The target is a PIN domain-containing protein from Capnocytophaga, and the sequence used here may represent a single domain of it. The site considered is a surface where helices, a strand and several loops meet. The binder was a nanobody of 113 residues, numbered sequentially along its chain and not by an antibody scheme. Every structure and outcome described here was computed, and none was measured.

Target sequence: MRYLLDTNIILILFQGREKEIRKEIAEILENEKNKFFASIISLNEIIQLYRKKKIKGIDYDRYDTPLKFLKSIITQLPLITYLPFEEKHSLKVATLNFVPKHKDPNDLAIIAHAMSKKMTIISTDDLFPAYQKQGAKVIHNKR

Starting nanobody: QVQLVESGGGLVQPGRSLRLSCAASGYTVSGKFTAWYRQAPGKQRELVASIIGEFRTNYADSVKGRFTISRDNGKNTVYLQMNSLKPEDTAVYYCNVFFGGYWGQGTQVTVSS

This is the structural model for those sequences.
């Protein structure tokens, strides 16, 4: 199975916050037959969160530039392949509608990217399952 | 509490072999992703080898054919067999588990004549 990880899942894995991953999802992550991907959009989102100092539990003295931080995420999570975001993925975004109470354009782009690649999304966001009516496949890490 | 303890490093001459061990406690390695990374002075930490499940291994191109990752589930231990060592293999070697984001303290390998 091919899975696309959302931005928060990437951060959870990088920081070793394993208690925040449900057992069923932990089993998916540790199955050798599964392959893991992320949108390049998630890397840009991580940079934005870093610059706003919104990533809790990070040693900003050790990771003293956004580039150093991003390189560390990429090198320390080697099972994740980052997918380029192309024109066809933007066209896919244009076919989607936000579900009620959802406004984040990065999330919509990540959902469109996963749908275009025919990948199941692993996400912590409570609003992502509502996109299944529009054809997304979502495994929700409910909190 | 997860603990990873690396051992087996040392000073060796080029062409010799070393076997690194990573003994895990508080974390079961059977079937799970584990990896060896290395960091030479002034360089970024790089993946050397990884194993997930029973047979899925991956190696950096620079070590392919010379290094072998393996696991003893009975001892809850991961190994790195390093053959035909070269000076460019000189680094601190770290054991890592995917979920924990947890690193051992590392073991020094120095390959020098």
């Amino acid at each position: 199975m091919r899975y696309l990880l959302d931005t928060n899942i990437i951060l959870i894995l990088f920081q070793g916050r394993e208690k925040e991953i449900r057992k069923e999802i932990a089993e998916i992550l540790e199955n050798e037959k599964n392959k893991f991907f992320a949108s390049i959009i998630s890397l840009n989102e991580i940079i934005q969160l870093y610059r706003k100092k919104k990533i809790k539990g990070i040693d900003y003295d050790r990771y003293d530039t956004p580039l150093k931080f991003l390189k560390s995420i990429i090198t320390q999570l080697p099972l994740i392949t980052y997918l380029p975001f192309e024109e066809k993925h933007s066209l896919k975004v244009a076919t989607l509608n936000f579900v009620p109470k959802h406004k984040d354009p990065n999330d919509l782009a990540i959902i469109a990217h996963a749908m275009s690649k025919k990948m199941t999304i692993i996400s912590t966001d409570d609003l992502f399952p509502a996109y299944q009516k529009q054809g997304a496949k979502v495994i929700h890490n409910k909190r | 509490q997860v603990q990873l303890v690396e051992s087996g490093g040392g000073l060796v001459q080029p062409g010799r072999s070393l076997r690194l061990s990573c003994a895990a406690s508080g974390y079961t390695v059977s079937g799970k992703f584990t990896a060896w990374y290395r960091q030479a002075p002034g360089k970024q930490r790089e993946l050397v080898a990884s194993i997930i499940g029973e047979f899925r291994t991956n190696y950096a191109d620079s070590v392919k054919g010379r290094f072998t990752i393996s696991r003893d589930n009975g001892k809850n231990t991961v190994y790195l067999q390093m053959n035909s060592l070269k000076p460019e293999d000189t680094a601190v070697y770290y054991c890592n588990v995917f979920f924990g984001g947890y690193w051992g303290q590392g073991t020094q390998v120095t390959v020098s004549s």

The starting nanobody served as the first working design. It could not be placed reliably on the target, so none of its residues had assignable contacts. Step 1 changed F to S at position 99, in CDR3. Predicted affinity was lower, and the binder still had no defined position. Serine offers little surface to bury, though no contacts were available to support that explanation.

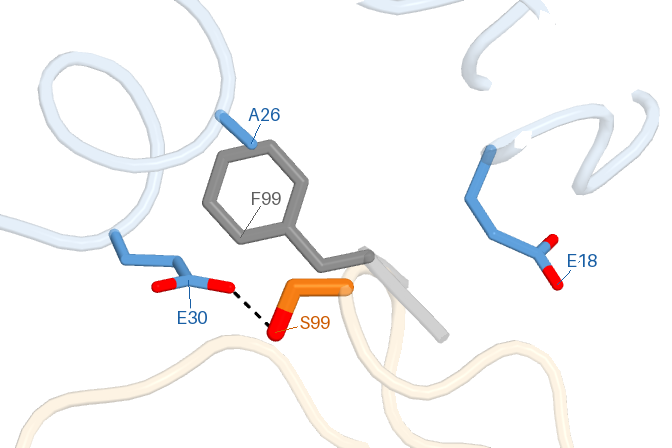
F to S at position 99 near target E18, A26 and E30, with the old side chain gray, the new one orange and target residues blue. Here and below, any dashes link polar atoms that lie close in one sampled model; the description keeps to bonds found in a majority of the models.

Step 2 substituted E to H at position 54, a CDR2 residue with no established partner. This was expected to hurt binding. Removing the negative charge left the placement uncertain, and the cause of the decline was unclear.

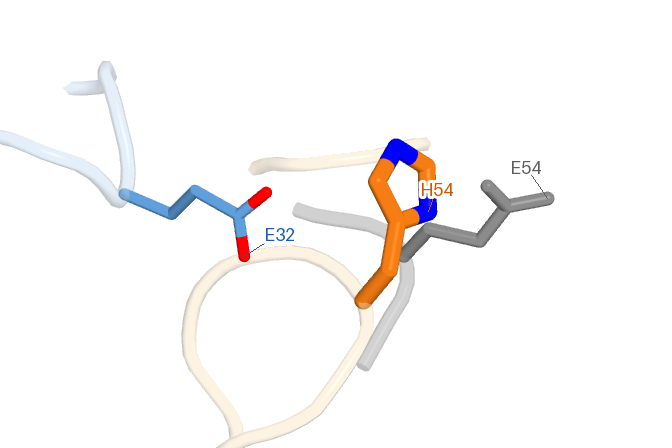
E to H at position 54, with target E32.

Step 3 combined F to H at position 33 in CDR1 with F to Y at 99 and G to L at 101 in CDR3, again without known contacts. Predicted affinity fell. With no dependable complex, the loss could not be traced to any one substitution.

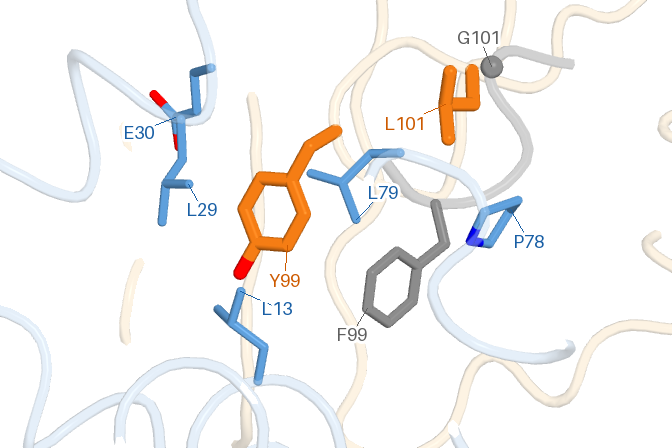
F to Y at 99 and G to L at 101, with target L13, L29, E30, P78 and L79.

In step 4, the substitution was G to P at position 100, whose CDR3 surroundings were equally undefined. It was expected to hurt, and no reliable complex emerged. Proline restricts the backbone and lacks an amide hydrogen, either of which may have been unsuitable here.

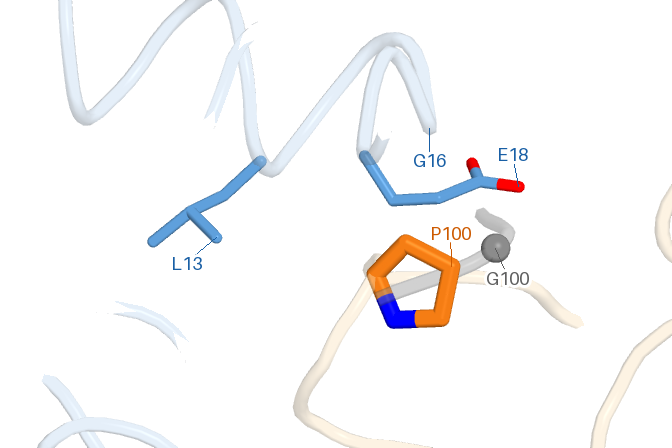
G to P at position 100, with target L13, G16 and E18.

Step 5 altered three phenylalanines with no assigned partners: F to Y at position 33, F to L at 98 and F to Y at 99. The variant had lower predicted affinity. Its placement was also unresolved, leaving no structural explanation, and the starting sequence remained the working design.

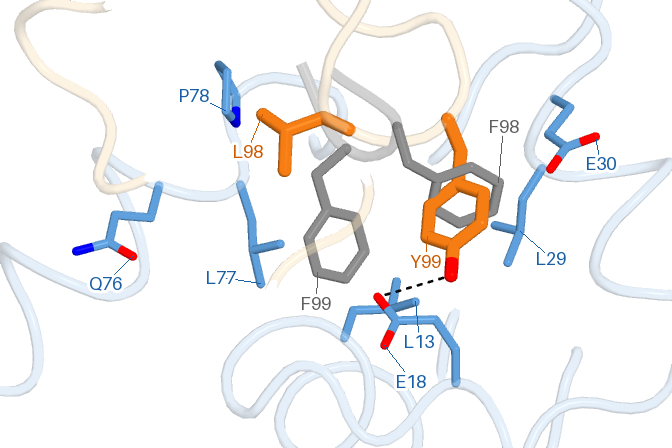
F to Y at 99 and F to L at 98, with target L13, E18, L29, E30 and Q76 to P78.

Step 6 changed F to W at position 99, still without known contacts. Predicted affinity was much higher, and this became the working design. The binder now had a well-defined position, with W99 nestled among target L5, L13, L29, F36, L77, L79 and I80 and hydrogen bonded to the backbone of L29. Tryptophan probably suited this hydrophobic pocket because its broad ring could fill the space while its NH reached a backbone carbonyl, a combination that phenylalanine, tyrosine and serine could not reproduce.

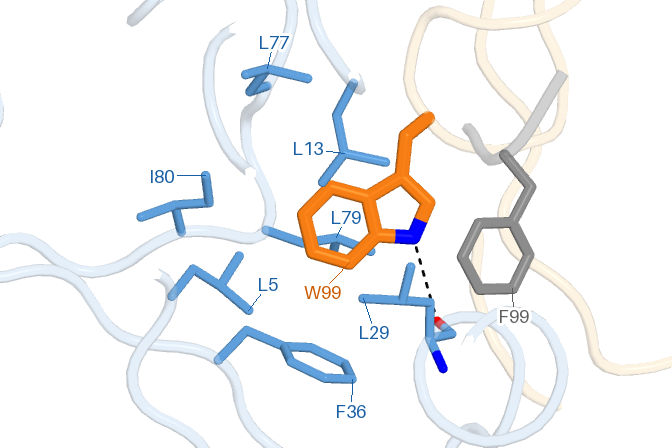
F to W at position 99, with target L5, L13, L29, F36, L77, L79 and I80.

Step 7 made the substitution F to E at position 98, where the CDR3 ring had rested against target E18, A26 and E30. This was expected to hurt greatly. The binder lost its defined placement, plausibly because a packing surface had been replaced by a negative charge beside two target glutamates.

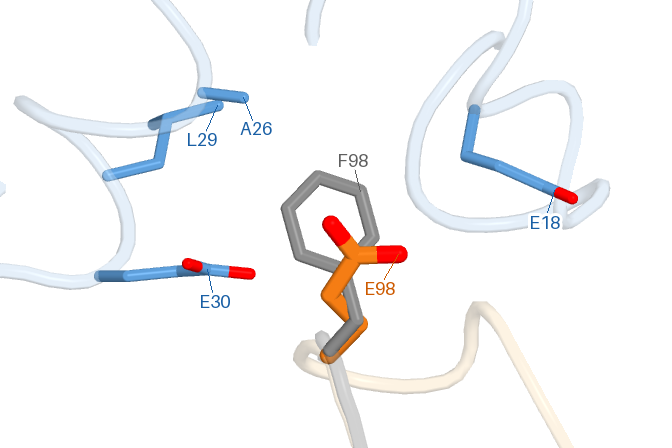
F to E at position 98, with target E18, A26, L29 and E30.

Step 8 changed the same residue, with the same neighbours, from F to W at position 98. Predicted affinity rose, and the substitution was kept. W98 lay against target L13, G16, E18 and E30 and formed a hydrogen bond to E30, although binder W99 lost contact with target L5. The larger ring likely preserved the packing while offering a donor to the acidic surface.

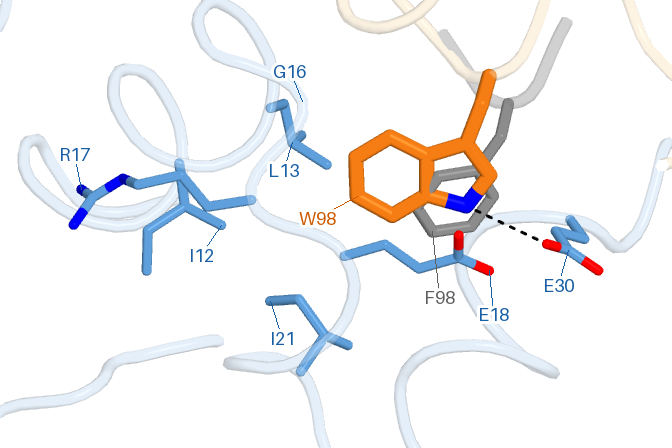
F to W at position 98, with target L13, G16, E18, I21 and E30.

Step 9 paired F to L at position 33 with G to D at position 100. F33 had packed against target P78 and L79, while G100 had grazed L13, F14, Q76 and L77. Predicted affinity was far lower, and the complex could no longer be modelled with confidence. The smaller leucine may have packed less well, or aspartate may have brought charge into a tight, largely nonpolar space. The two effects were not separated.

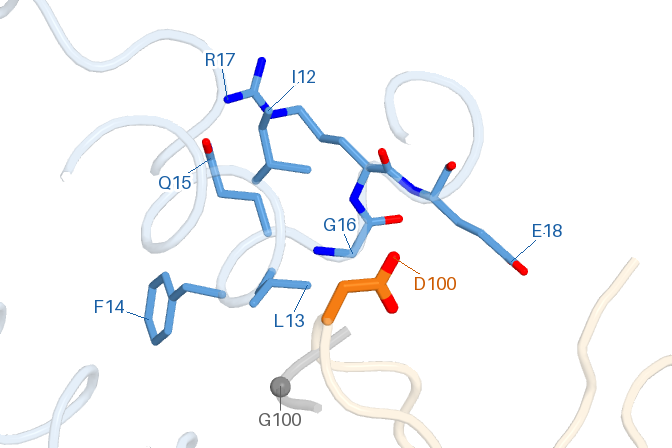
G to D at position 100, with target residues I12 through E18.

Step 10 introduced R to K at position 56 and T to I at 57, both in CDR2, along with W to F at 99. R56 had brushed target E32, T57 had no persistent partner, and W99 had filled the pocket. Together these were expected to hurt. K56 met target E32 and hydrogen bonded to the N34 backbone, and I57 made no lasting contact. F99 retained target L13, L77 and L79 but lost L29, F36 and I80. Elsewhere, the binder gained contacts with target E18, E30 and E32, while its Y37 let go of target T75. Incomplete filling of the pocket was a plausible cause, though not an isolated one.

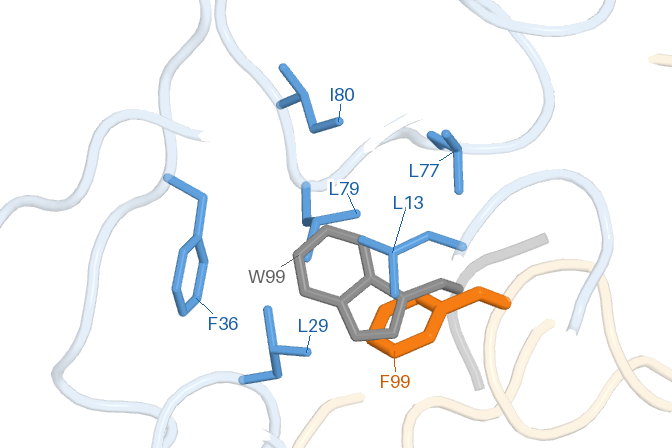
W to F at position 99, with target L13, L29, F36, L77, L79 and I80.

Step 11 combined G to M at position 31 in CDR1, W to I at 99 and G to A at 101. Beside the buried W99, G101 had lightly touched target L13 and G16, and G31 had just reached E32. Predicted affinity dropped. M31 packed against target E32, A101 had no steady partner, and I99 touched only L29 and E30. Binder W98 shifted from target G16 and E18 toward L29 and F36. This suggested that it partly occupied the vacated pocket at the expense of its former site.

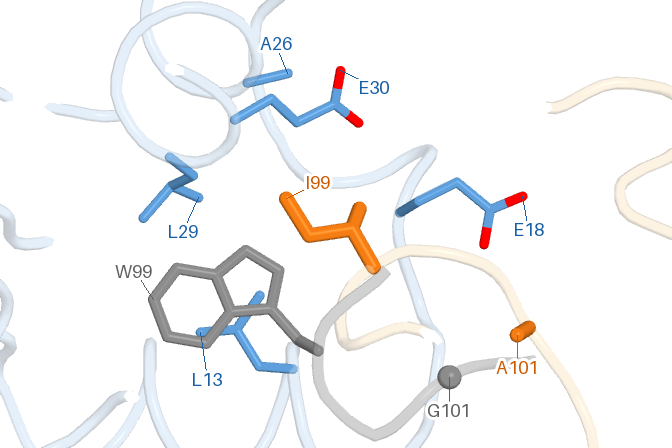
W to I at 99 and G to A at 101, with target L13, E18, A26, L29 and E30.

Step 12 tested G to R at position 101, where the glycine had skimmed target L13 and G16. The substitution was expected to hurt severely. R101 packed against target G16, and binder W98 lost that contact. A bulky side chain may have crowded the loop, but this small exchange did not explain so large a decline.

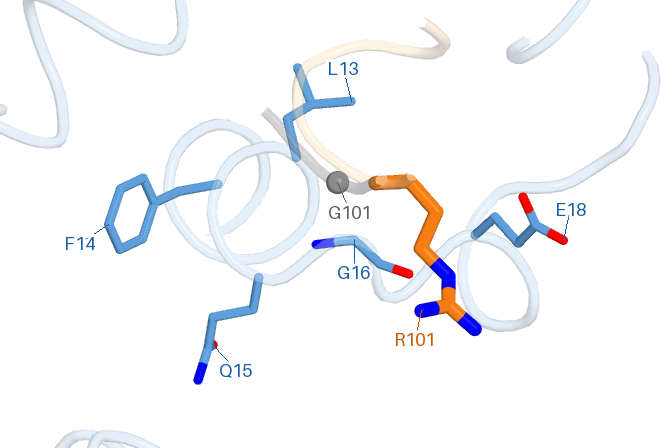
G to R at position 101, with target L13 through G16 and E18.

Step 13 joined Y to K at position 27 in CDR1 with I to F at position 52 in CDR2. Y27 had no regular partner, and I52 had leaned on target E32 and L79. Predicted affinity was higher, and both substitutions entered the working design. K27 formed salt bridges with target E18 and E30, while F52 extended its position's packing to E30 and N31. Binder R56 gained a hydrogen bond to the target N34 backbone, and binder G53 lost one to target E32. Both complementary charge and broader packing could have contributed.

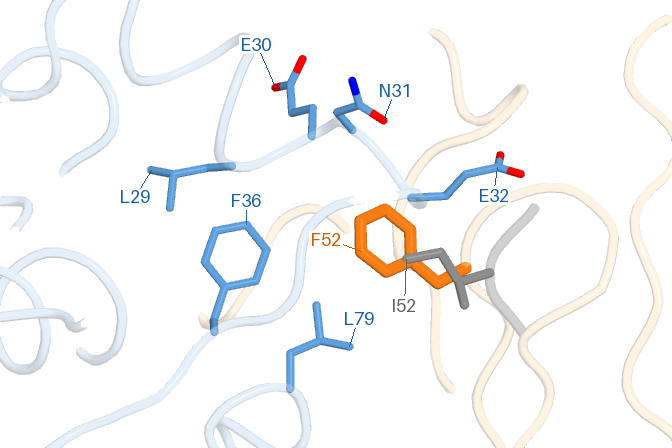
I to F at position 52, with target L29 through E32, F36 and L79.

Step 14 changed V to I at position 29, a CDR1 residue that made no sustained contact with the target. Predicted affinity was essentially unchanged, and the working design stayed as it was. I29 also lay away from the interface, so its extra carbon presumably had no target surface to cover.

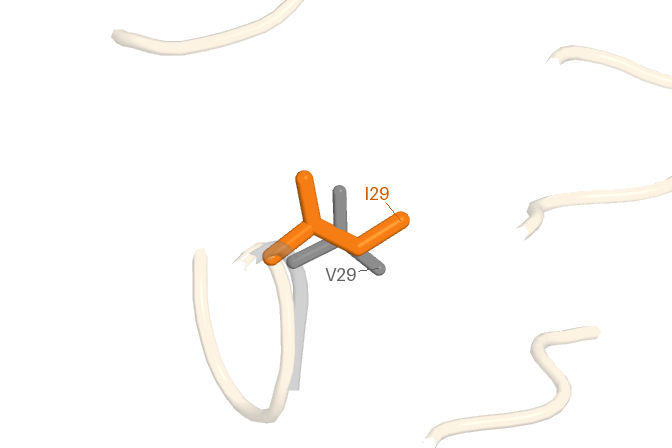
V to I at position 29, with no target residue close enough to be drawn.

Step 15 comprised K to N at position 27, W to V at 99 and G to Q at 100. K27 had paired with target E18 and E30, W99 had occupied the pocket, and G100 had by now formed a backbone-to-backbone hydrogen bond with target L13. Predicted affinity fell sharply, and no reliable placement remained. Loss of the charge, loss of the large ring and crowding at position 100 could each have been responsible.

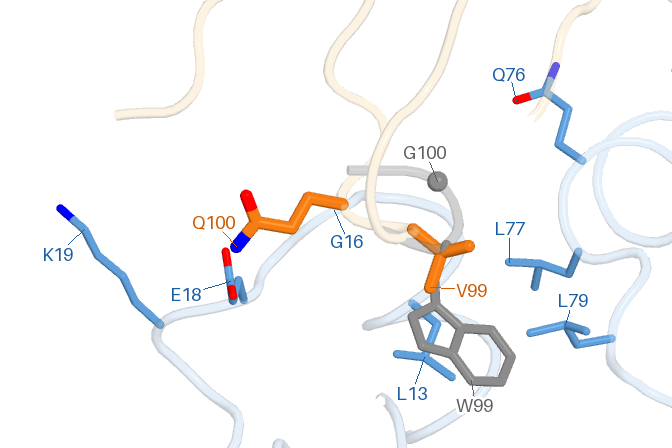
W to V at 99 and G to Q at 100, with target L13, G16, E18, Q76, L77 and L79.

Step 16 brought together V to I at position 29, G to P at 31 and T to I at 57. Of the old residues, only G31 had reached the target, glancing off E30 and E32. The combination was expected to help and was carried forward. P31 only brushed target E30, and neither isoleucine made a steady contact. Elsewhere, binder F52 reached target F36 and the binder F55 backbone hydrogen bonded to target E32, while K27 lost its salt bridge to E30. Proline may have stiffened CDR1 in a useful shape, but the contacts did not establish which substitution mattered.

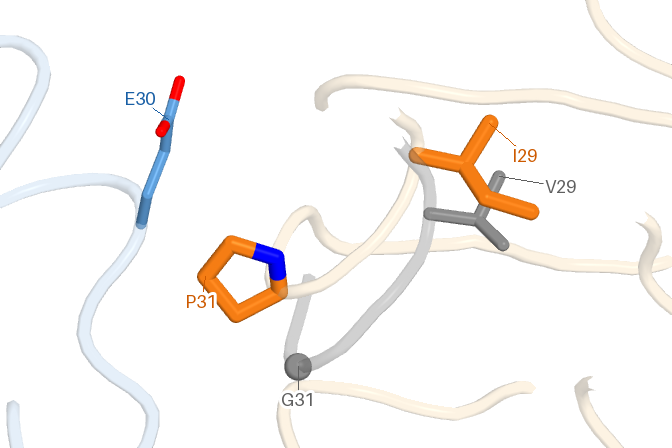
G to P at 31 and V to I at 29, with target E30.

The design from step 16 was the best overall, with a confidently modelled interface and far higher predicted affinity than the start. It carried the new residues K27, I29, P31, F52, I57, W98 and W99.

Final nanobody: QVQLVESGGGLVQPGRSLRLSCAASGKTISPKFTAWYRQAPGKQRELVASIFGEFRINYADSVKGRFTISRDNGKNTVYLQMNSLKPEDTAVYYCNVWWGGYWGQGTQVTVSS

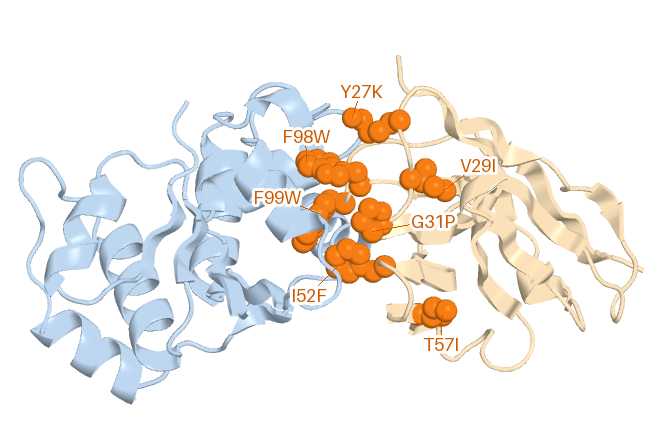
The whole final complex, with the target pale blue, the binder pale orange and side chains that differ from the start as orange spheres.

The predictions favored, above all, tryptophan at binder position 99, filling the pocket of target L13, L29, F36, L77, L79 and I80 and bonding to the L29 backbone. They also favored tryptophan at 98, lying between target L13 and the acidic E18 and E30. With less direct evidence, they supported positive side chains facing those glutamates, as binder K27 and K32 did, and aromatic rings at 33 and 52 beside target L79. Hydrogen bonds from CDR2 to target E32 and N34, and from framework Y37 to the backbone of target T75 and Q76, secured the edges. The choices to avoid were a smaller residue at 99, a negative charge at 98, and replacement of the glycines at 100 and 101, where the loop ran close to target L13 and G16.